The target is dihydrofolate reductase, the enzyme that reduces dihydrofolate to tetrahydrofolate. The site is a cleft formed by strands, helices and loops, with both hydrophobic and charged side chains.

Target sequence: MLTIIAAAAENNALGKDNQLVWHLPDDFKRFKSLTSGHYIIMGRKTFESFPKPLPNRTHVIITRQANYEVPEGCVVVSSLQEAIAFCPKEEEVFVIGGGQIYQQAIDLVDKIDLTRVHTTVEADAFFPEINTQKWELVFEEFHSKDEKHNYDFTFLTYIKK

The starting design is a 77-residue minibinder with three helices: QFANFSQRERYILLALLLDEAGITKITDKIMDIAFKYAKKLQKKLSKLDADDPELSEKIQKTFEDVVKEFIDEVKKQ

The predicted pose of the binder on its target:
């Protein structure tokens, strides 16, 4: 099972220039819970934002840079197709970004786990539009803002029709 | 500039802070502190020079310094 996991605003914004726009502890808890113990596929720029690899995950990094050095236990591949071929077929595998990797992956994944953050923000990276002719919404759970969450948000799960 | 951080990458930093501090029970207060220090870490890392020959060592030092501050703040709770 190949799954995109992402959080995006109403305008599909992923983020801009290190600005934190939303504070959603429950979305963080969900990300941590879902990805623990799994293979995680990411672009080089996303991996370079890590001071060190996450515990209990296998990191698969996509780059075309020659001789790209990675810590022990991390895997370097040259394309998203190669990343998919490397990962175990009998386990859930997560694509965690960034924006360019999401654009490539959306036509290849089996499932989309999207947190829709109910606001509009300026961004320089965007999640791809979800074609409802290809994708069926199968789970929807709304969460209202509260003292710990500064925006309303909805957990959405799409499966390929 | 070293890195542009989206919300997802900030969650990565947050998970690393909690892990390095050995935190297994995440209270609301600890979560608030963790978000504060993940933001601080992100800002410090984003200011590093991507062409610095010592970039890897500076990333690690920055992470270690922020982790120490985070642990100290959590212990005050």
């Amino acid at each position: 099972m190949l799954t995109i996991i992402a959080a995006a605003a109403e305008n599909n914004a992923l983020g801009k220039d290190n600005q934190l726009v939303w504070h959603l502890p429950d979305d963080f808890k969900r990300f941590k819970s879902l990805t623990s113990g799994h293979y995680i596929i990411m672009g080089r720029k996303t991996f370079e934002s890590f001071p060190k690899p996450l515990p209990n995950r296998t990191h698969v990094i996509i780059t075309r840079q020659a001789n790209y050095e990675v810590p022990e236990g991390c895997v370097v591949v040259s394309s998203l197709q190669e990343a998919i071929a490397f990962c175990p077929k009998e386990e859930e595998v997560f694509v965690i970004g960034g924006g360019q990797i999401y654009q490539q992956a959306i036509d290849l994944v089996d499932k989309i786990d999207l947190t829709r953050v109910h606001t509009t923000v300026e961004a320089d990276a965007f999640f791809p539009e979800i074609n409802t002719q290809k994708w069926e919404l199968v789970f929807e759970e709304f969460h209202s803002k509260d003292e710990k969450h500064n925006y309303d948000f909805t957990f959405l799960t799409y499966i390929k029709k | 500039q070293f890195a542009n951080f989206s919300q997802r990458e900030r969650y990565i930093l947050l998970a690393l802070l909690l892990d390095e501090a050995g935190i297994t029970k995440i209270t609301d207060k600890i979560m608030d502190i963790a978000f504060k220090y993940a933001k601080k870490l992100q800002k410090k890392l984003s200011k590093l020079d991507a062409d610095d020959p010592e970039l890897s060592e500076k990333i690690q030092k920055t992470f270690e310094d922020v982790v120490k501050e985070f642990i100290d703040e959590v212990k005050k709770q």

All structures here are computed, as is every verdict on whether a mutation strengthens, weakens or maintains binding; nothing is measured. Mutations are always in the binder, and each trial is compared with the incumbent, the best design so far.

## Trial 1: positions 3, 6 and 12

Binder A3 contacts target N18 and S49, binder S6 grazes target L14, and binder I12 rests against target F31, F50 and L54. What follows from A to T at position 3, S to I at position 6 and I to M at position 12?

Prediction: The variant greatly underperforms in silico. It cannot be placed reliably on the target, so contacts offer no explanation, and no single mutation can be blamed.

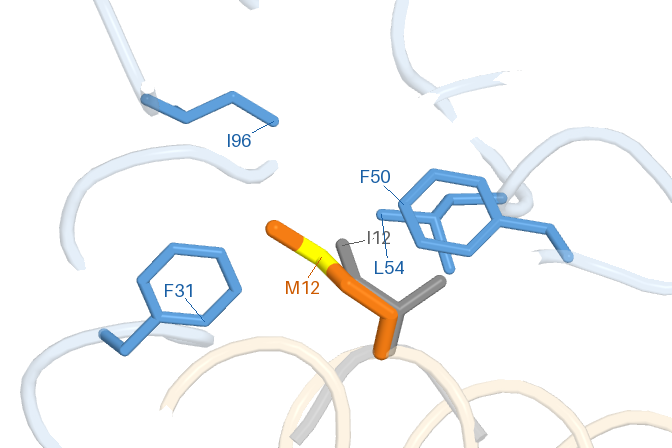
I to M at position 12, with the old side chain gray, the new one orange, and target F31, F50, L54 and I96 blue. Here and below, any dashes link polar atoms that lie close in one sampled model; the text counts only contacts that most of the models share.

## Trial 2: position 35

In helix 2, binder F35 lies against target H23 and P25. How does F to L at position 35 fare?

Prediction: It is inferior by the score. Leucine only brushes target P25, and the salt bridge to target K148 passes from binder D28 to D32. Helix 2 may be sitting less favorably.

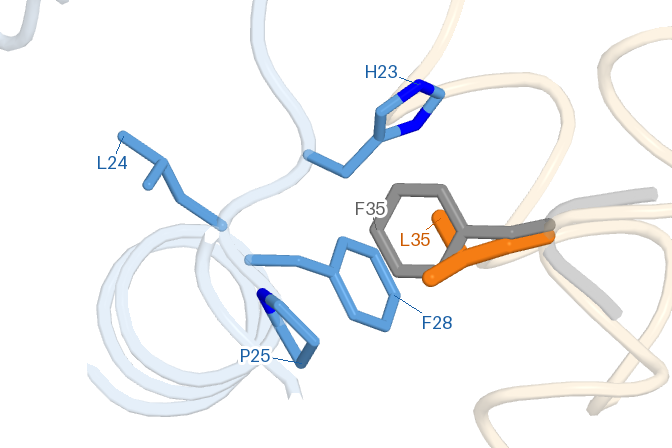
F to L at position 35, beside target H23, L24 and P25.

## Trial 3: position 8

Binder R8, in helix 1, leans on target F31. What does R to M at position 8 do?

Prediction: It outperforms the starting design in silico by a wide margin and becomes the incumbent. Methionine touches target I96 as well as F31. A neutral, flexible chain probably suits this largely nonpolar recess better than a charge, even though some hydrogen bonds disappear elsewhere.

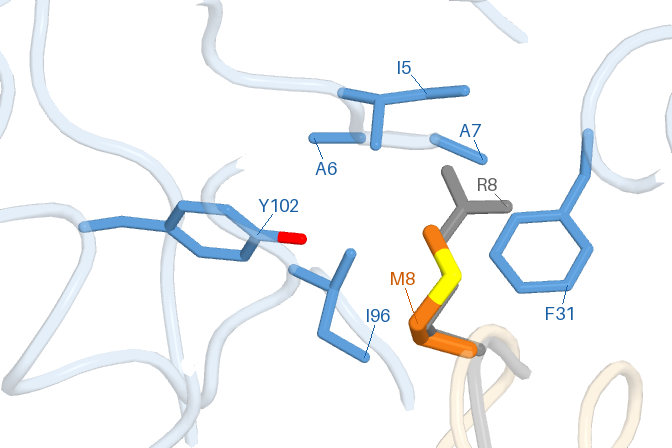
R to M at position 8, among target I5, A6, A7, F31 and I96.

## Trial 4: position 46

Binder S46, in helix 2, only just reaches target N18. What comes of S to L at position 46?

Prediction: The design underperforms in silico. Leucine settles against target N18, while binder A3 and L13 lose their packing on target S49 and F50, respectively. A hydrophobic group beside a polar amide may be poor compensation.

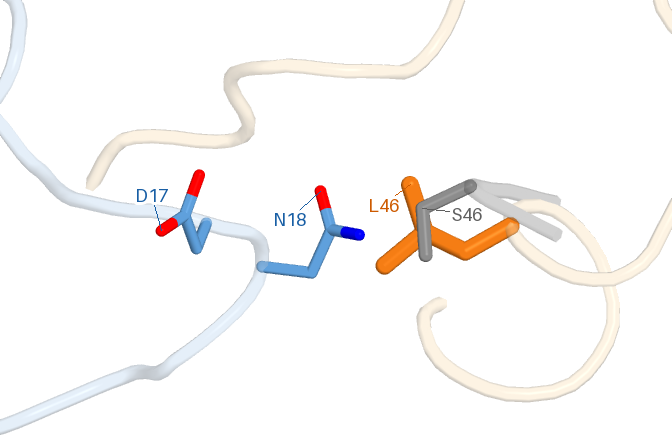
S to L at position 46, near target D17 and N18.

## Trial 5: position 12

In the incumbent's first helix, I12 contacts target F50 and L54. How does I to K at position 12 compare?

Prediction: By the score, it is far inferior. Lysine keeps both contacts and reaches target I96, which binder M8 releases. The likely cost is burying a charge among hydrophobic residues with no acidic partner.

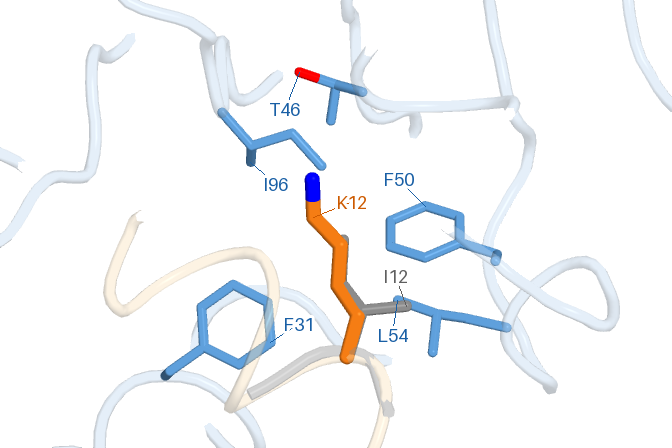
I to K at position 12, with target F31, F50, L54 and I96.

## Trial 6: position 6

Binder S6, in the loop before helix 1, skims target L14, G15 and L20. What is the effect of S to N at position 6?

Prediction: The mutation is superior by the score and is carried forward. Asparagine lightly touches target L14, I96, G97, G98 and Y102, while binder N4 gains hydrogen bonds to target D124 and the backbone of target D17. The benefit may come from a better-seated loop.

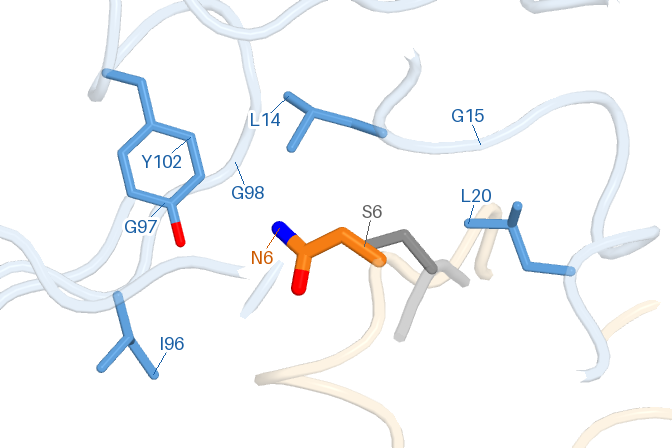
S to N at position 6, near target L14, I96, G97, G98 and Y102.

## Trial 7: position 35

Binder F35 now covers target H23, L24 and P25. What happens with F to M at position 35?

Prediction: It underperforms heavily in silico. Methionine retains target H23 and P25 but misses L24, and binder N4 loses its hydrogen bonds. The small local change does not readily explain so large a drop.

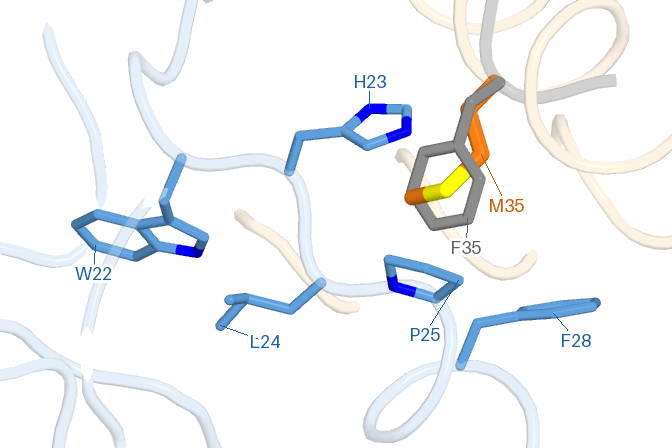
F to M at position 35, beside target H23, L24 and P25.

## Trial 8: position 9

Binder E9, in helix 1, hydrogen-bonds to target T46 and rests on target F50. Does E to Q at position 9 matter?

Prediction: The result is inferior by the score. Glutamine turns to target S49, bonding to its backbone, and binder N4 loses its hydrogen bonds. The carboxylate is plausibly the better acceptor for the threonine hydroxyl.

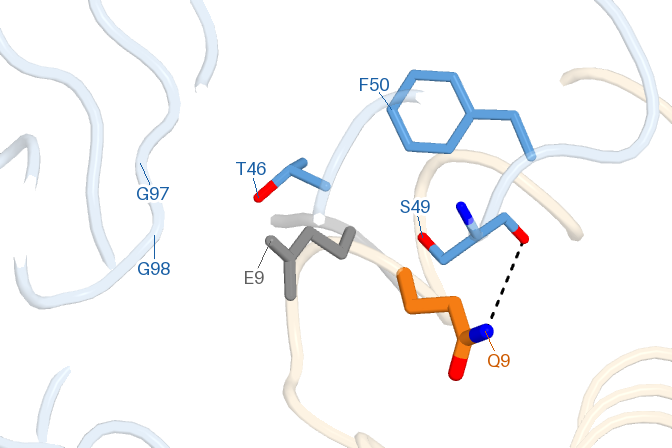
E to Q at position 9, with target T46, S49 and F50.

## Trial 9: positions 2, 15 and 39

Binder F2, in the opening loop, touches target S49; binder A15, in helix 1, meets target F28 and L54; and binder K39, in helix 2, contacts target V21. What results from F to M at position 2, A to E at position 15 and K to D at position 39?

Prediction: Together they outperform the incumbent in silico, and all are kept. The old contacts persist. Binder E15 adds packing on target K32 and a salt bridge to target R57, while binder D39 hydrogen-bonds to target H23. Acids appear to complement these neighbors, but no mutation can take sole credit.

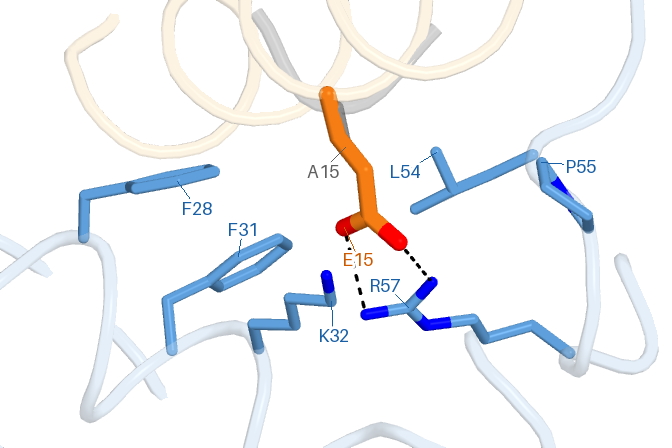
A to E at position 15, with target F28, K32, L54 and R57.

## Trial 10: position 2

Binder M2 sits against target S49. What about M to L at position 2?

Prediction: The designs are roughly level by the score, so methionine stays. Leucine makes the same contact, suggesting that either nonpolar chain fits here.

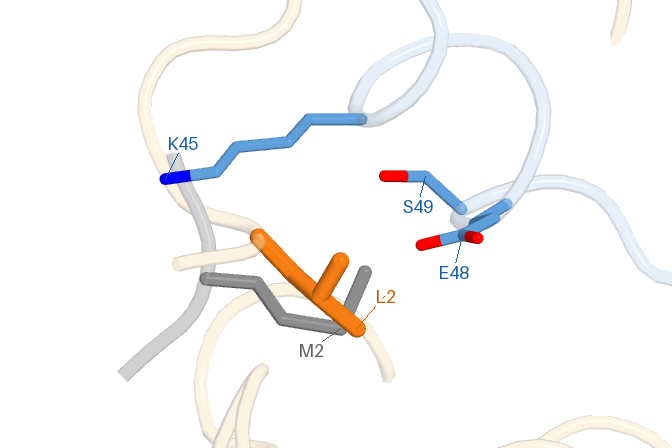
M to L at position 2, near target K45, E48 and S49.

## Trial 11: positions 8, 15 and 66

Binder M8 nestles among target I5, A6, A7 and F31, binder E15 pairs with target R57, and binder V66, in helix 3, has no lasting target contact. How do M to R at position 8, E to A at position 15 and V to I at position 66 fare together?

Prediction: The combination underperforms in silico. Arginine gains a salt bridge to target D27 and hydrogen bonds to target T115 and the A6 backbone. Alanine keeps only target F28, and isoleucine remains off the interface. The new bonds may not repay burying arginine and losing the R57 pairing, though these effects cannot be separated.

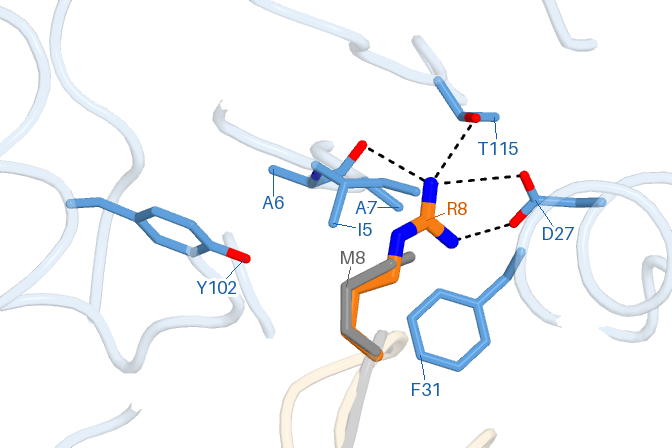
M to R at position 8, among target A6, D27, F31 and T115.

## Trial 12: position 20

Binder E20, in helix 1, forms a salt bridge with target K52. What does E to K at position 20 bring?

Prediction: The variant is far inferior by the score. The new lysine finds no stable partner, and the binder's opening loop loses contacts too. Attraction to target K52 has probably become repulsion.

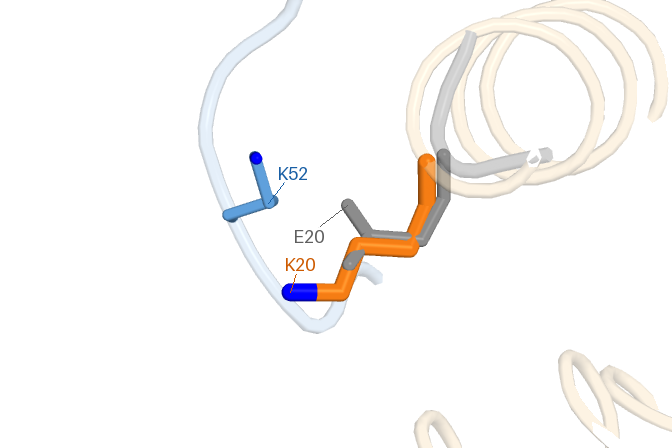
E to K at position 20, with target K52.

## Trial 13: position 19

Binder D19, also in helix 1, makes only glancing contact with target K52 and P55. How does D to K at position 19 turn out?

Prediction: In silico, it underperforms by a large margin. Lysine lies against target P55, but binder M2 and N4 lose contacts. A positive charge near target K52 is likely unfavorable, since charges interact even without close contact.

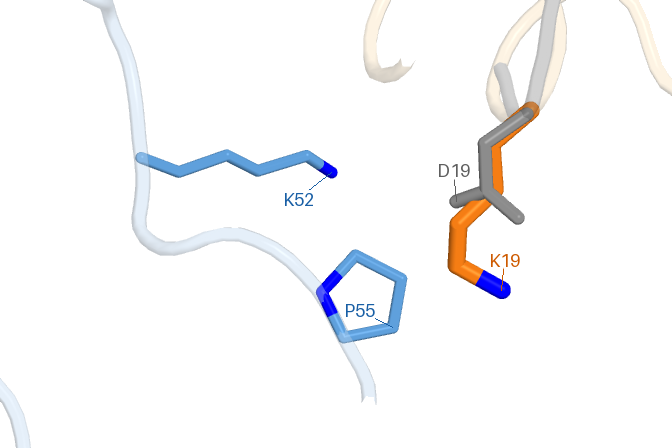
D to K at position 19, beside target K52 and P55.

## Trial 14: position 42

In helix 2, binder Q42 rests against target N18. Does Q to I at position 42 make a difference?

Prediction: The score is essentially unchanged, and glutamine remains. Isoleucine touches the same residue, so this contact seems not to require a polar group.

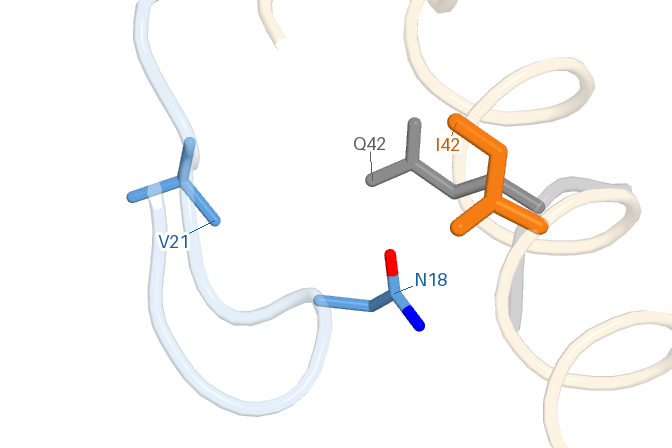
Q to I at position 42, near target N18 and V21.

## Trial 15: positions 15, 28 and 43

Binder E15 pairs with target R57. In helix 2, binder D28 pairs with target K148, and binder K43 grazes target N18. What follows from E to A at position 15, D to P at position 28 and K to R at position 43?

Prediction: This set is greatly inferior by the score. Both salt bridges vanish although some packing survives, and arginine merely brushes target Q19. Lost charge pairing and proline's missing backbone NH in a helix could each contribute.

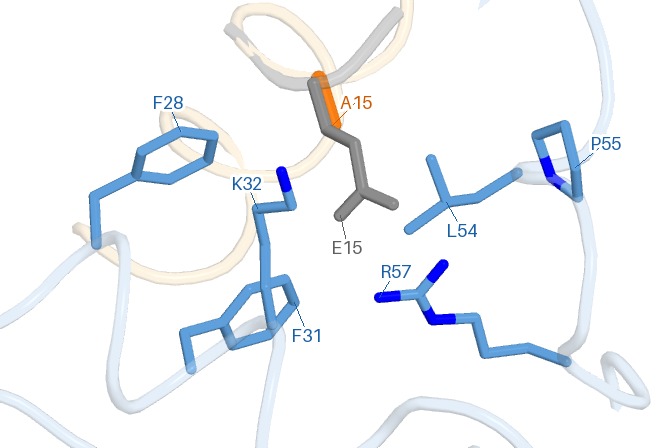
E to A at position 15, with target F28, K32, L54 and R57.

## Trial 16: position 28

Binder D28 lies against target K148 in a salt bridge. What happens with D to E at position 28?

Prediction: It performs about equally in silico, and aspartate is retained. Glutamate preserves the bridge, suggesting that the flexible lysine accommodates either length of acid.

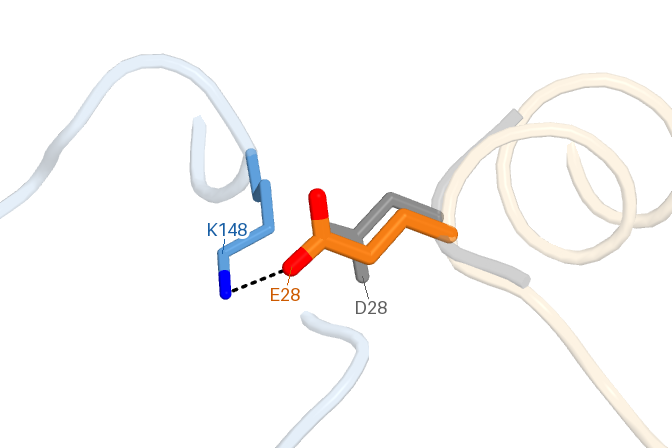
D to E at position 28, with target K148.

## Trial 17: position 7

Binder Q7, in helix 1, fits against target A7 and W22 and hydrogen-bonds to the latter's backbone. How does Q to K at position 7 compare?

Prediction: Lysine sharply underperforms in silico. It holds no consistent target contact, and binder N4 and N6 lose hydrogen bonds to the target backbone. The spot probably suits a neutral amide, able to both donate and accept hydrogen bonds, better than a charged amine.

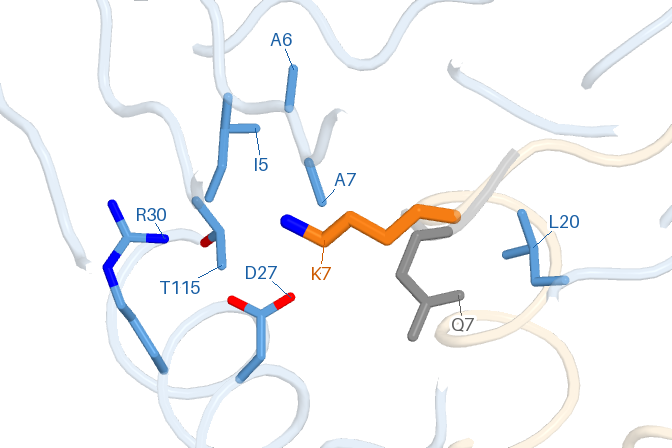
Q to K at position 7, near target A7, L20, D27 and R30.

## Trial 18: position 35

Binder F35 still spans target H23, L24 and P25. What is the effect of F to N at position 35?

Prediction: The variant is comparable by the score, and the incumbent stands. Asparagine contacts only target H23. Lost packing alone therefore cannot explain the leucine and methionine results, although those arise in earlier incumbents.

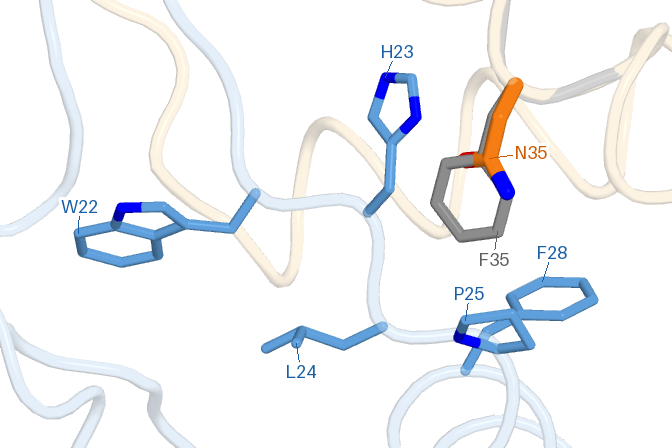
F to N at position 35, beside target H23, L24 and P25.

## The resulting design

The overall best is the design from trial 9, far superior to the start by the score. It carries F to M at position 2, S to N at position 6, R to M at position 8, A to E at position 15 and K to D at position 39.

Final sequence: QMANFNQMERYILLELLLDEAGITKITDKIMDIAFKYADKLQKKLSKLDADDPELSEKIQKTFEDVVKEFIDEVKKQ

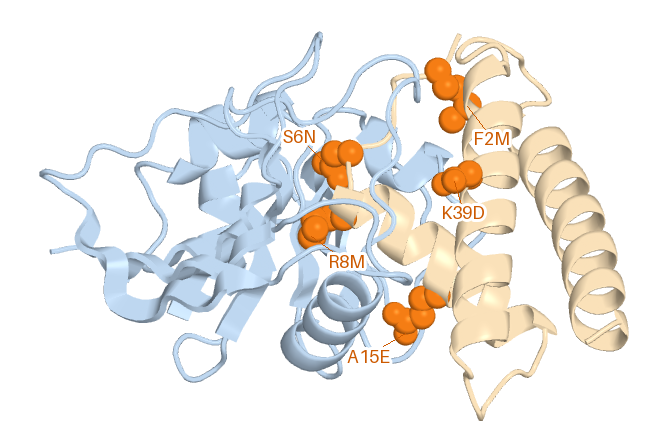
The whole final complex, with the target pale blue, the binder pale orange and the side chains that differ from the start as orange spheres.

## What the predictions favor

Helix 1 carries most of the modelled interface. The predictions favor nonpolar side chains in the cleft: binder M8 against target I5, A6, A7 and F31, and binder I12 against target F31, F50 and L54. Binder Y11, L13, L14, L16 and L18 extend this surface, though no trial tests them. Nearby, the preferred polar residues are binder N6, Q7 and E9, which hydrogen-bond to the target's I96 backbone, W22 backbone and T46, respectively.

Around the rim, the predictions favor acids facing the target's basic residues: binder D19 and E20 near target K52, binder E15 at target R57, and either acid at binder position 28 for target K148. Support for binder E15, and for D39 beside target H23, comes only from combined mutations. Binder positions 2 and 42 tolerate leucine and isoleucine, respectively, while position 35 accepts phenylalanine or asparagine without a clear rule.

For predicted binding, the binder residues to avoid are arginine at position 8, lysine at 7, 12, 19 or 20, glutamine at 9, leucine at 46, and leucine or methionine at 35. An added contact is not enough: the predictions favor side chains whose charge and polarity match their surroundings.